# Mutating an antibody against a bacterial ferredoxin

The target is a bacterial ferredoxin, a member of a family of iron-sulfur proteins that carry electrons. The site addressed here is a mostly helical surface that mixes hydrophobic and charged side chains.

Target sequence: MSYFQHHVFFCLNQRDKGESCCANLGAEAAFDHMKSRVKALKLNKNHEVRINRAGCLDRCELGPVMVVYPETIWYQFVDNDDIDEIIESHLVNGKPVERLMV

The binder is an antibody Fv, made of heavy and light variable domains: VH: QVQLQQSGPRLVRPSQTLSLTCAISGDSSSSSVDYLSWIRQSPSRGLEWLGRTYSKSTWYDDYAVSVKSRITVNPDTSRNQFTLQLNSVTPEDTALYYCARPDPEISDSLHTFDYWGQGTLVTVSS VL: QSALTQPASVSGSPGQSITISCTGTSSNVRYPNLVSWYQQHPDKAPKVLLYEVSKRPSGVSSRFSGSKSGNTASLTISGLQAEDQADYHCSSLASVKEVVFGGGTKLTVL

Folding the sequences together gives this model.
């Protein structure tokens, strides 16, 4: 049972230069964008949506990832358009974005 | 008091670029130069939101689907100004153009416009 | 063509209450707390009356109140006065980033 309707964790693990990690692949900018958009839409109220940083989520080989609970759905993303689609389709409409799932 | 002062040409030829400037001033203008929207009004379409640019950690742009291929909203933080550029205009772009923004002390929303410029009537014709 | 439908006009006599409706589709009322109302007198810019359905900015009379039921938001003006004669606009969201306005309602005070 989840405290939030949707709880999103971004992998922001940083590693030494030359290693693959989510932070070096633009995860920080995507986290900031999603958090900003969720707040502007008032989705961060009434335990609806929560966006948090996380360290290593043990899937860094896939590039930048996030996971949404309680659904346990993992997404890869490239840009802010992908983030906006996740917000509108999954967080607002309850319909996971299949093209981004991993 | 926050004030939005608009400037720009009132007549633009078809196929040219419409360019308008909005200057922000007032007691909290320096801390509030991180957001602006452009909205236009015509008898046939009423009020029509065109787009915005705003900053949190970086600059974000959102544009209405109807104009997204032709519009840019540019910040100039050194001058406390924003510029609208609308490319390839036609007579259907004739309207009264407003710049507008929220009051960050009243609303943390990007969607409610507490301050409006005086309006600039732009005519697009040959 | 506005995605938010308002009556083209309404009228009332001084002292009466009137209500202006703003009806959307299910897609542009999915952000239920993001409905705003604006008053616009002739030759002037719009002025915000209500935000987040029913909240009033400082300086807006308590005669202006707002509510929402389903896909319809309502602006109610009580104790109608001559200076209330103006155009009234509602706004909401068409998407996570696109703002949409209603077509506007002309209020005539008889």
């Amino acid at each position: 049972m989840s405290y939030f309707q949707h709880h999103v964790f971004f992998c922001l693990n940083q590693r030494d230069k030359g290693e693959s990690c989510c932070a070096n692949l633009g995860a920080e900018a995507a986290f900031d964008h999603m958090k900003s958009r969720v707040k502007a839409l008032k989705l961060n109220k009434n335990h609806e949506v929560r966006i948090n940083r996380a360290g290593c989520l043990d899937r860094c080989e896939l590039g930048p990832v996030m996971v949404v609970y309680p659904e346990t759905i993992w997404y890869q993303f490239v840009d802010n358009d992908d983030i906006d689609e996740i917000i509108e389709s999954h967080l607002v409409n309850g319909k996971p974005v299949e093209r981004l799932m991993v | 008091q926050v004030q939005l002062q608009q400037s720009g040409p009132r007549l633009v030829r078809p196929s040219q670029t419409l360019s308008l400037t909005c200057a922000i001033s007032g007691d909290s203008s320096s801390s509030s130069v991180d957001y602006l929207s452009w909205i236009r009004q015509s008898p046939s379409r009423g009020l029509e939101w065109l787009g915005r640019t705003y900053s949190k950690s970086t600059w974000y742009d959102d544009y209405a689907v109807s104009v997204k291929s032709r519009i840019t909203v540019n910040p100039d933080t050194s001058r406390n100004q924003f510029t609208l550029q609308l490319n390839s205009v036609t007579p259907e772009d004739t309207a009264l153009y407003y710049c507008a923004r929220p009051d960050p002390e009243i609303s943390d929303s990007l969607h409610t416009f507490d301050y409006w410029g005086q309006g600039t009537l732009v005519t697009v014709s040959s | 063509q506005s995605a938010l439908t308002q009556p083209a006009s309404v009228s009332g006599s001084p002292g009466q209450s009137i209500t202006i409706s703003c009806t959307g589709t299910s897609s542009n009322v999915r952000y239920p707390n993001l409905v705003s109302w604006y008053q616009q007198h002739p030759d002037k810019a719009p002025k915000v009356l209500l935000y987040e359905v029913s909240k009033r900015p400082s300086g807006v009379s308590s005669r202006f109140s707002g509510s929402k039921s389903g896909n319809t938001a309502s602006l109610t003006i009580s104790g109608l006065q001559a200076e209330d004669q103006a155009d009234y606009h509602c706004s909401s969201l068409a998407s996570v980033k696109e703002v949409v306005f209603g077509g506007g309602t002309k209020l005539t005070v008889l």

Residues are numbered sequentially along each chain shown, without an antibody numbering scheme. All structures here, and all gains, losses and unchanged outcomes, are computed rather than measured.

On the target, Leu41, Ile87 and Val92 offer hydrophobic surface, Arg37 and the loop residue Lys42 bring positive charge, and Asp81, Asp84 and Glu88 bring negative charge. The antibody meets them mainly through its complementarity-determining regions (CDRs). Each variant adds one mutation to the best design so far and is compared with that design.

## Light Ser95 to Lys

Light Ser95, in CDR-L3, only grazes target Glu88. With Lys in its place, the antibody is much less likely to bind, by the model, and the starting design is retained.

The variant has no reliable placement on the target, so its contacts cannot be read. Lys beside Glu looks attractive, but a long side chain may not fit this part of the loop.

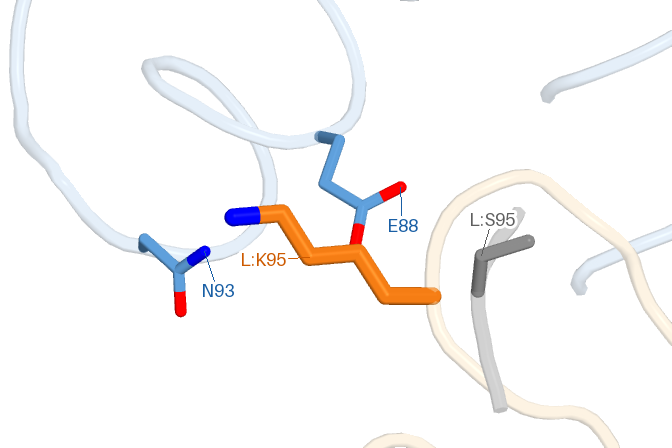
Light Ser95 to Lys is overlaid on the earlier design's pose, with the old side chain gray, the new one orange and target Glu88 and Asn93 blue. Only one of the repeated predictions is pictured each time, with dashes for its possible hydrogen bonds; the text counts only contacts that most of the models share.

## Light Arg30 to Leu

In CDR-L1, light Arg30 lies against target Asn93 and hydrogen bonds to it. Changing it to Leu is predicted to be severely damaging, and the mutation is dropped.

The model cannot settle on a binding arrangement. Leu keeps some hydrocarbon bulk but has neither charge nor side-chain hydrogen bond donors, which suggests that the polar tip of Arg matters.

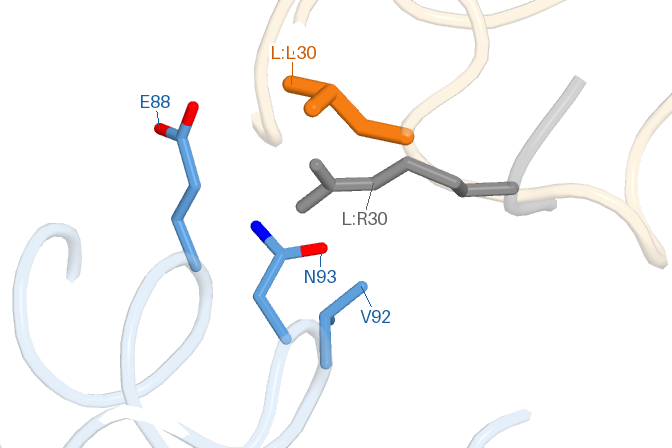
Light Arg30 to Leu is shown with target Glu88, Val92 and Asn93.

## Light Leu93 to Tyr

This variant puts Tyr in place of light Leu93, a CDR-L3 residue in faint contact with target Leu41. The modelled interface deteriorates, so Leu stays.

No dependable picture of the complex emerges. One possibility is that the larger, more polar ring disturbs the way CDR-L3 sits against its neighbours.

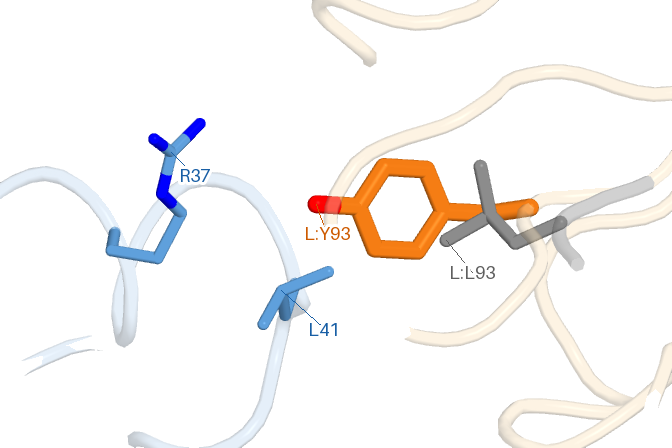
Light Leu93 to Tyr is overlaid on the earlier design's pose, near target Arg37 and Leu41.

## Light Arg30 to Tyr

Light Arg30, with its hydrogen bond and packing against target Asn93, now becomes Tyr. The mutation is predicted to diminish binding sharply and is set aside.

The antibody's position is again uncertain. Since Tyr can donate a hydrogen bond, that ability alone seems insufficient, and the charge or flexible reach of Arg may be needed.

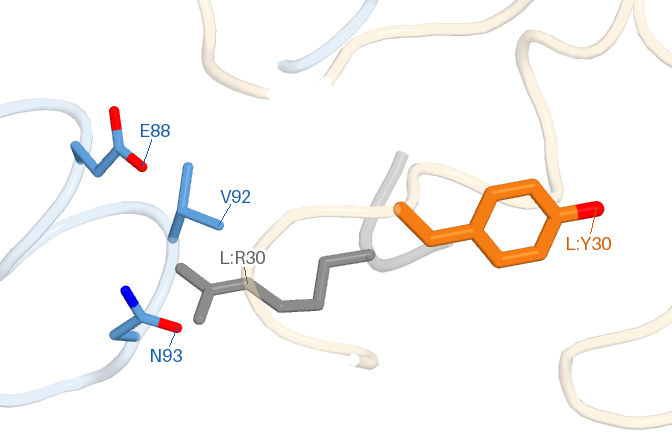
Light Arg30 to Tyr is superimposed on the earlier design's pose, beside target Glu88, Val92 and Asn93.

## Heavy Ser107 to Asp

Heavy Ser107 sits in CDR-H3 and makes no lasting contact with the target. When it becomes Asp, the modelled interface improves, making this variant the best design so far.

The new Asp brushes target Lys42, while light Arg30 loses its hydrogen bond to target Asn93. Heavy Asp108 and light Glu52 already pair with that lysine, so the benefit plausibly comes from more negative charge around it.

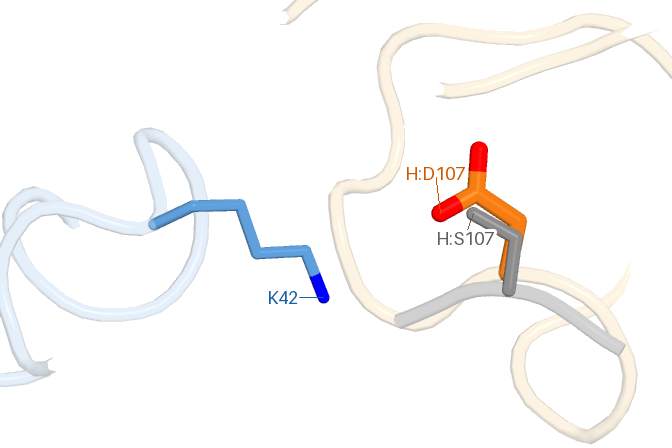
Heavy Ser107 to Asp is shown with target Lys42.

## Light Arg30 to Ser

In the updated design, light Arg30 forms a salt bridge with target Glu88. Shortening it to Ser makes binding far less likely in the model, and Arg is kept.

The variant cannot be placed with confidence. Leu, Tyr and Ser differ widely, but all lack a positive charge on a long side chain, probably the feature that suits this acidic part of the target.

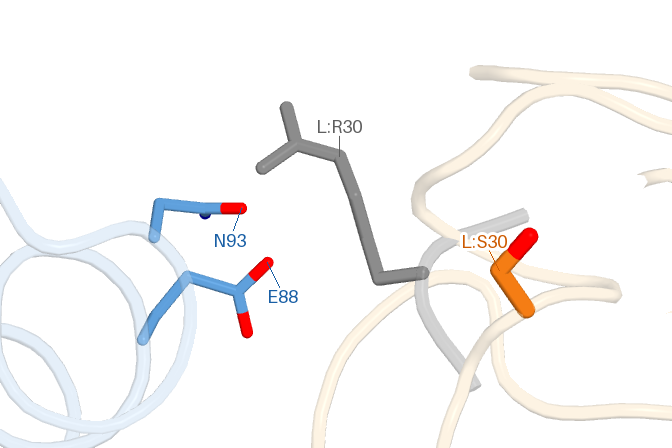
Light Arg30 to Ser is laid over the earlier design's pose, near target Glu88 and Asn93.

## Heavy Trp59 to Arg

Arg replaces heavy Trp59, a CDR-H2 residue with no consistent partner on the target. The mutation is predicted to be advantageous and is carried forward with heavy Asp107.

Arg finds no consistent partner either, so direct contacts do not explain the gain. An effect on loop shape or longer-range electrostatics is possible.

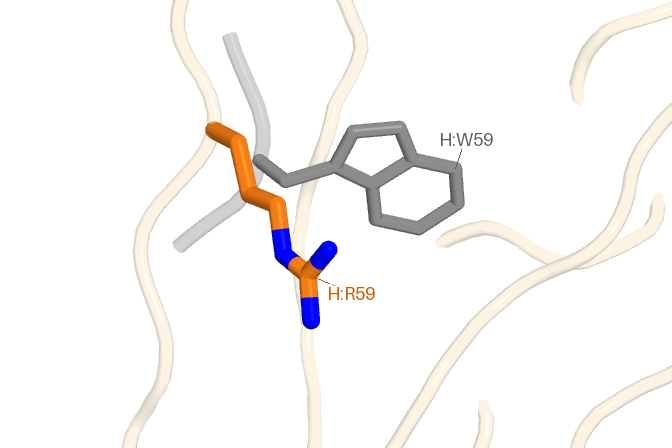
Heavy Trp59 to Arg is shown with no target residue near enough to draw.

## Light Lys97 to Gly

Light Lys97, in CDR-L3, makes a salt bridge with target Asp81. On mutation to Gly, the modelled interface deteriorates greatly, and the variant is discarded.

The model offers no trustworthy arrangement for this complex. Gly removes the charged side chain and makes the backbone more flexible, and either could undermine the loop's hold on the acidic helix.

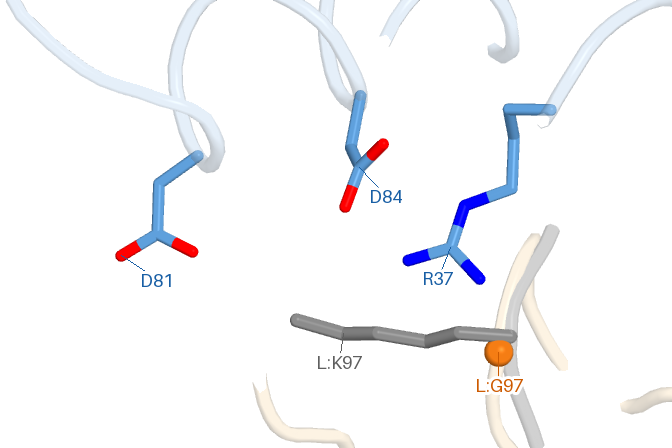
Light Lys97 to Gly is shown with target Arg37, Asp81 and Asp84.

## Light Tyr31 to His

The ring of light Tyr31, in CDR-L1, rests on target Leu41 and Val92. Substituting His brings a large drop in predicted binding, so Tyr remains.

His keeps only a glancing contact with target Leu41. Light Lys97 gains a salt bridge with target Asp84, but this does not compensate. The smaller, more polar ring probably covers the hydrophobic patch too poorly.

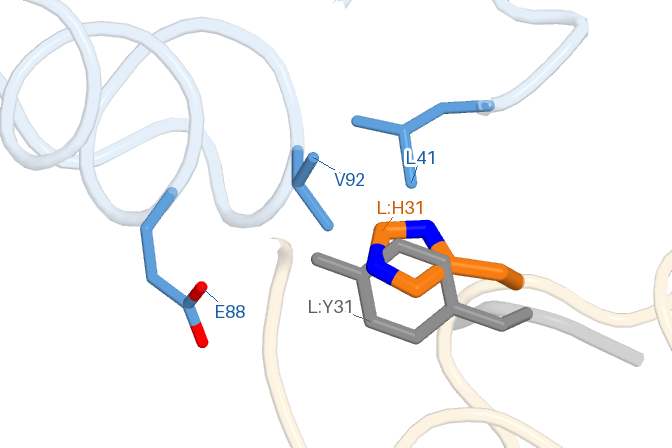
Light Tyr31 to His is shown with target Leu41, Glu88 and Val92.

## Light Leu93 to Asp

Light Leu93, still just within reach of target Leu41, is changed to Asp. By the model, this variant is less likely to bind, and it is not adopted.

Asp actually makes closer contact with target Leu41, and light Val96 gains a backbone hydrogen bond to target Arg37. The cost of holding a charge against hydrophobic surface may outweigh both. Taken with the Tyr result, this points to a preference for a moderately sized nonpolar residue.

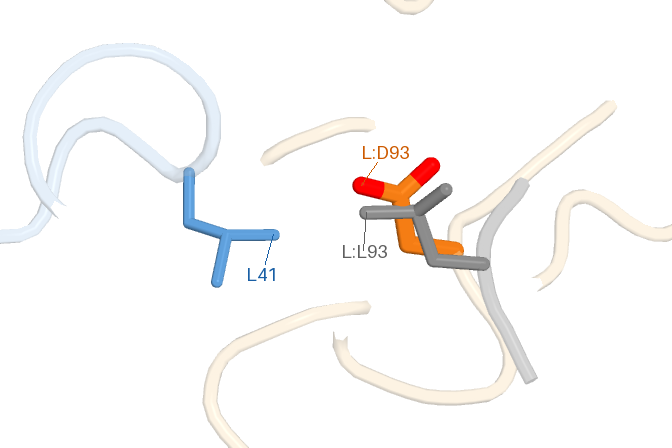
Light Leu93 to Asp is shown with target Leu41.

## Light Val96 to Ile

Light Val96, in CDR-L3, nestles among target Leu41, Asp84, Ile87 and Glu88, with a backbone hydrogen bond to the last of these. Mutation to Ile is predicted to boost binding, and it joins heavy Asp107 and Arg59 in the best design so far.

Ile preserves those contacts and also reaches target Arg37. Elsewhere, heavy Ser57 gains a hydrogen bond to target Asp32. The extra carbon likely fills spare room while keeping the branched shape of Val.

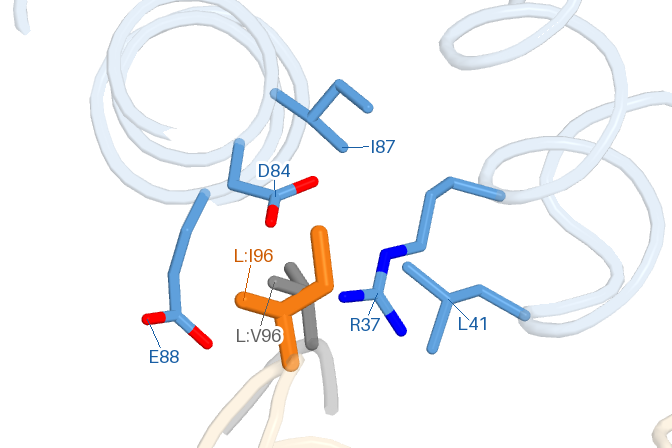
Light Val96 to Ile is shown among target Arg37, Leu41, Asp84, Ile87 and Glu88.

## Heavy Arg52 to Glu

Heavy Arg52, in CDR-H2, lies close to target Arg37, another positive residue. Reversing its charge with Glu is predicted to be strongly damaging, and Arg is retained.

Glu does form a salt bridge with target Arg37, and heavy Leu110 now presses against target Ala40, so the contacts do not account for the loss. Heavy Arg52 may help organise the antibody's own loops. An apparent repulsion is not always worth removing.

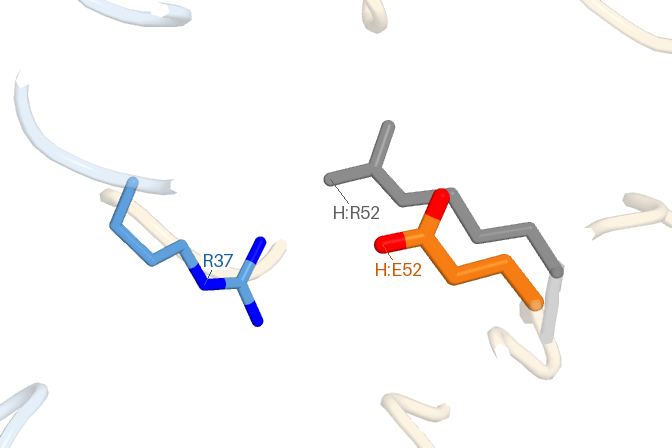
Heavy Arg52 to Glu is shown with target Arg37.

## Heavy Tyr54 to His

At this stage heavy Tyr54, in CDR-H2, skims target Ser36 and Arg37. With His there, the modelled interface deteriorates markedly, and the mutation is left out.

His has no stable contact with the target. The hydrogen bond from heavy Ser57 to target Asp32 disappears, while heavy Leu110 gains packing against target Ala40. A smaller polar ring may supply too little hydrophobic surface here.

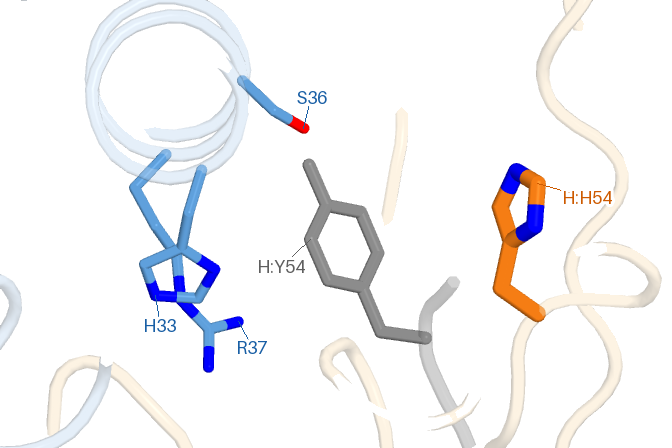
Heavy Tyr54 to His is shown with target His33, Ser36 and Arg37.

## Heavy Asp108 to Gln

Gln replaces heavy Asp108, a CDR-H3 residue salt-bridged to target Lys42. Predicted binding diminishes, so Asp stays.

Gln makes only marginal contact with target Lys39, Ala40 and Lys42, and heavy Ser57 loses its hydrogen bond to target Asp32. Loose neutral contacts seem a poor substitute for a charge pair, in keeping with the earlier gain from an acid at heavy position 107.

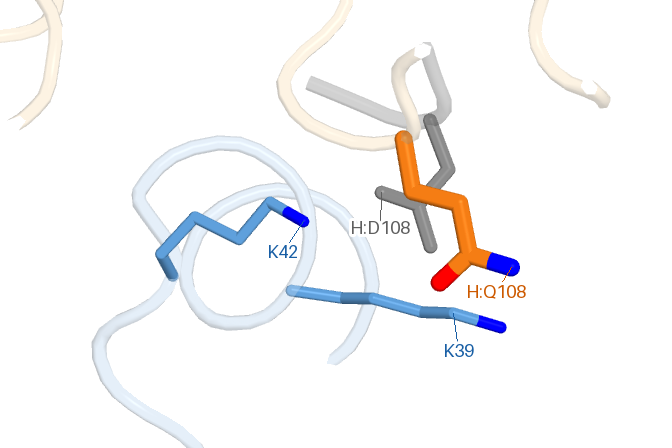
Heavy Asp108 to Gln is shown with target Lys39 and Lys42.

## Light Ile96 to Ala

Light Ile96 fits against target Arg37, Leu41, Asp84, Ile87 and Glu88. Trimming it to Ala leaves the antibody far less likely to bind, according to the model, and Ile is kept.

The backbone hydrogen bond to target Glu88 survives, but the side-chain packing is gone, and light Lys97 no longer leans on target Asp84. The order of Ala, Val and Ile suggests that filling this space matters, and that the hydrogen bond alone is not enough.

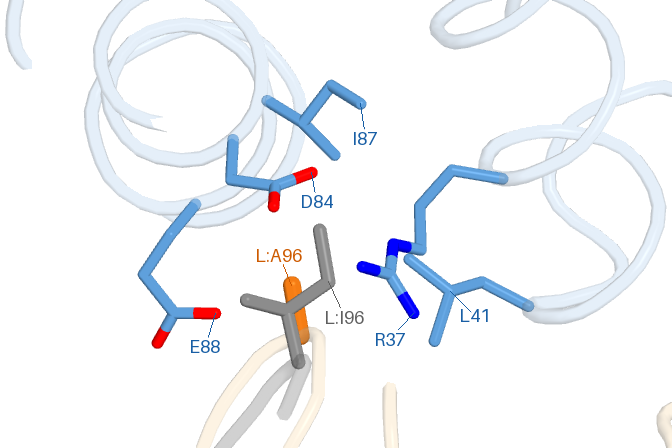
Light Ile96 to Ala is shown among target Arg37, Leu41, Asp84, Ile87 and Glu88.

## Heavy Tyr54 to Leu

Heavy Tyr54, in slight contact with target Ser36 and Arg37, is now changed to Leu. The mutation is predicted to be tolerated, with essentially no change, and the best design so far keeps Tyr.

Leu grazes target His33 and Arg37, and light Ile96 gains a backbone hydrogen bond to target Arg37. Heavy Ser57 loses its bond to target Asp32 here too, so that loss alone is unlikely to explain the His result. Hydrophobic bulk may count for more than an aromatic ring.

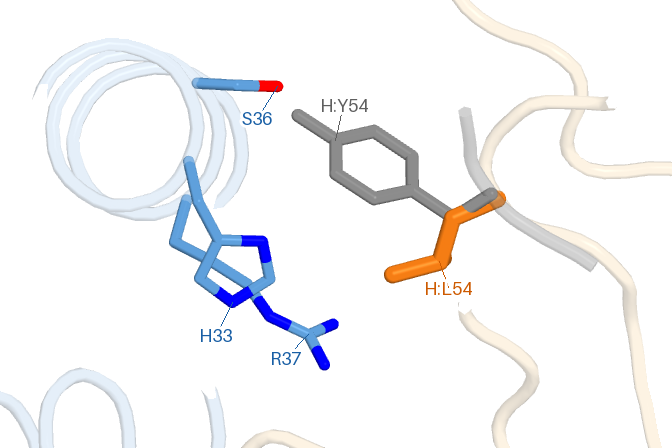
Heavy Tyr54 to Leu is shown with target His33, Ser36 and Arg37.

## Light Ser95 to Lys in the updated design

Light Ser95 still only brushes target Glu88, and Lys is now tested alongside heavy Asp107, heavy Arg59 and light Ile96. It is predicted to be highly damaging and is rejected.

As before, the model finds no convincing placement. The same result in both backgrounds suggests a local problem, perhaps lack of room, that the other mutations do not relieve.

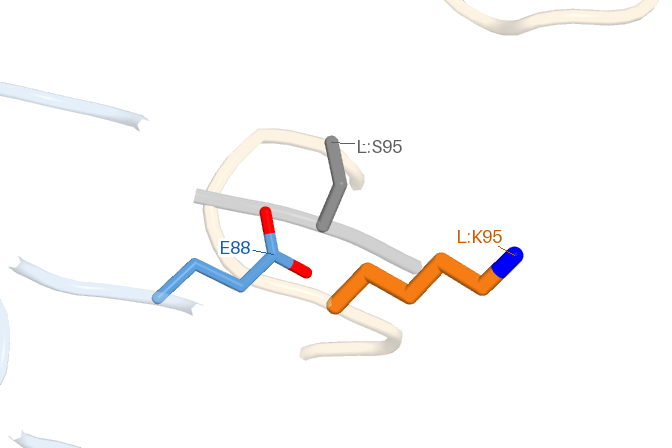
Light Ser95 to Lys is shown with target Glu88.

## Heavy Trp59 to Arg, heavy Ser107 to Asp and light Val96 to Ile together

The best design overall carries these three mutations: VH: QVQLQQSGPRLVRPSQTLSLTCAISGDSSSSSVDYLSWIRQSPSRGLEWLGRTYSKSTRYDDYAVSVKSRITVNPDTSRNQFTLQLNSVTPEDTALYYCARPDPEIDDSLHTFDYWGQGTLVTVSS VL: QSALTQPASVSGSPGQSITISCTGTSSNVRYPNLVSWYQQHPDKAPKVLLYEVSKRPSGVSSRFSGSKSGNTASLTISGLQAEDQADYHCSSLASIKEVVFGGGTKLTVL

By the model, it is far more likely to bind than the starting antibody, although confidence in its interface is moderate. In this complex, heavy Asp107 forms a salt bridge with target Lys42, and light Tyr31 hydrogen bonds to target Glu88.

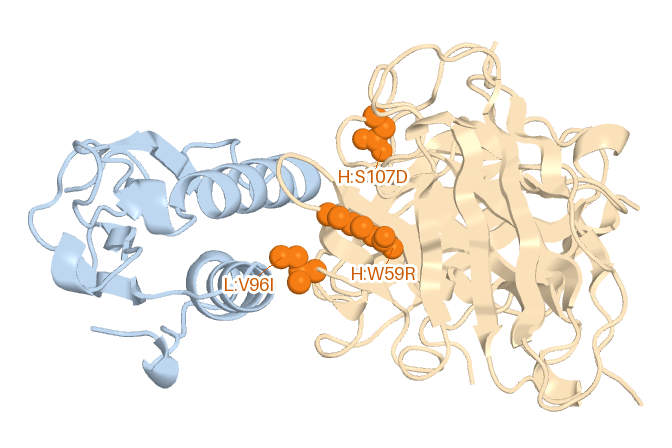
The whole final complex shows the target in pale blue and the antibody in pale orange, with heavy Arg59, heavy Asp107 and light Ile96 as orange spheres.

## What this target wants from a binder

The predictions favor hydrophobic cover over target Leu41, Ile87 and Val92. The light chain supplies it with Tyr31, Leu34 and a branched residue at position 96, where Ile does better than Val and far better than Ala.

Around that patch, they favor complementary charges. Light Arg30 and Lys97 meet target Glu88 and Asp81, respectively, while heavy Asp107, heavy Asp108 and light Glu52 gather around target Lys42. Heavy Tyr60 and Asp62 engage target Arg37, though these, like light Leu34 and Glu52, are untested by mutation.

Among residues with little direct contact, the predictions prefer Leu at light 93, Ser over Lys at light 95, Tyr or Leu at heavy 54, and Arg over Trp at heavy 59. They argue against shrinking the hydrophobic contacts, exchanging light Tyr31 or heavy Tyr54 for His, and removing established salt bridges. They also favor keeping heavy Arg52 despite its like-charged neighbour, so a promising new charge pair should be judged by how the whole modelled interface responds.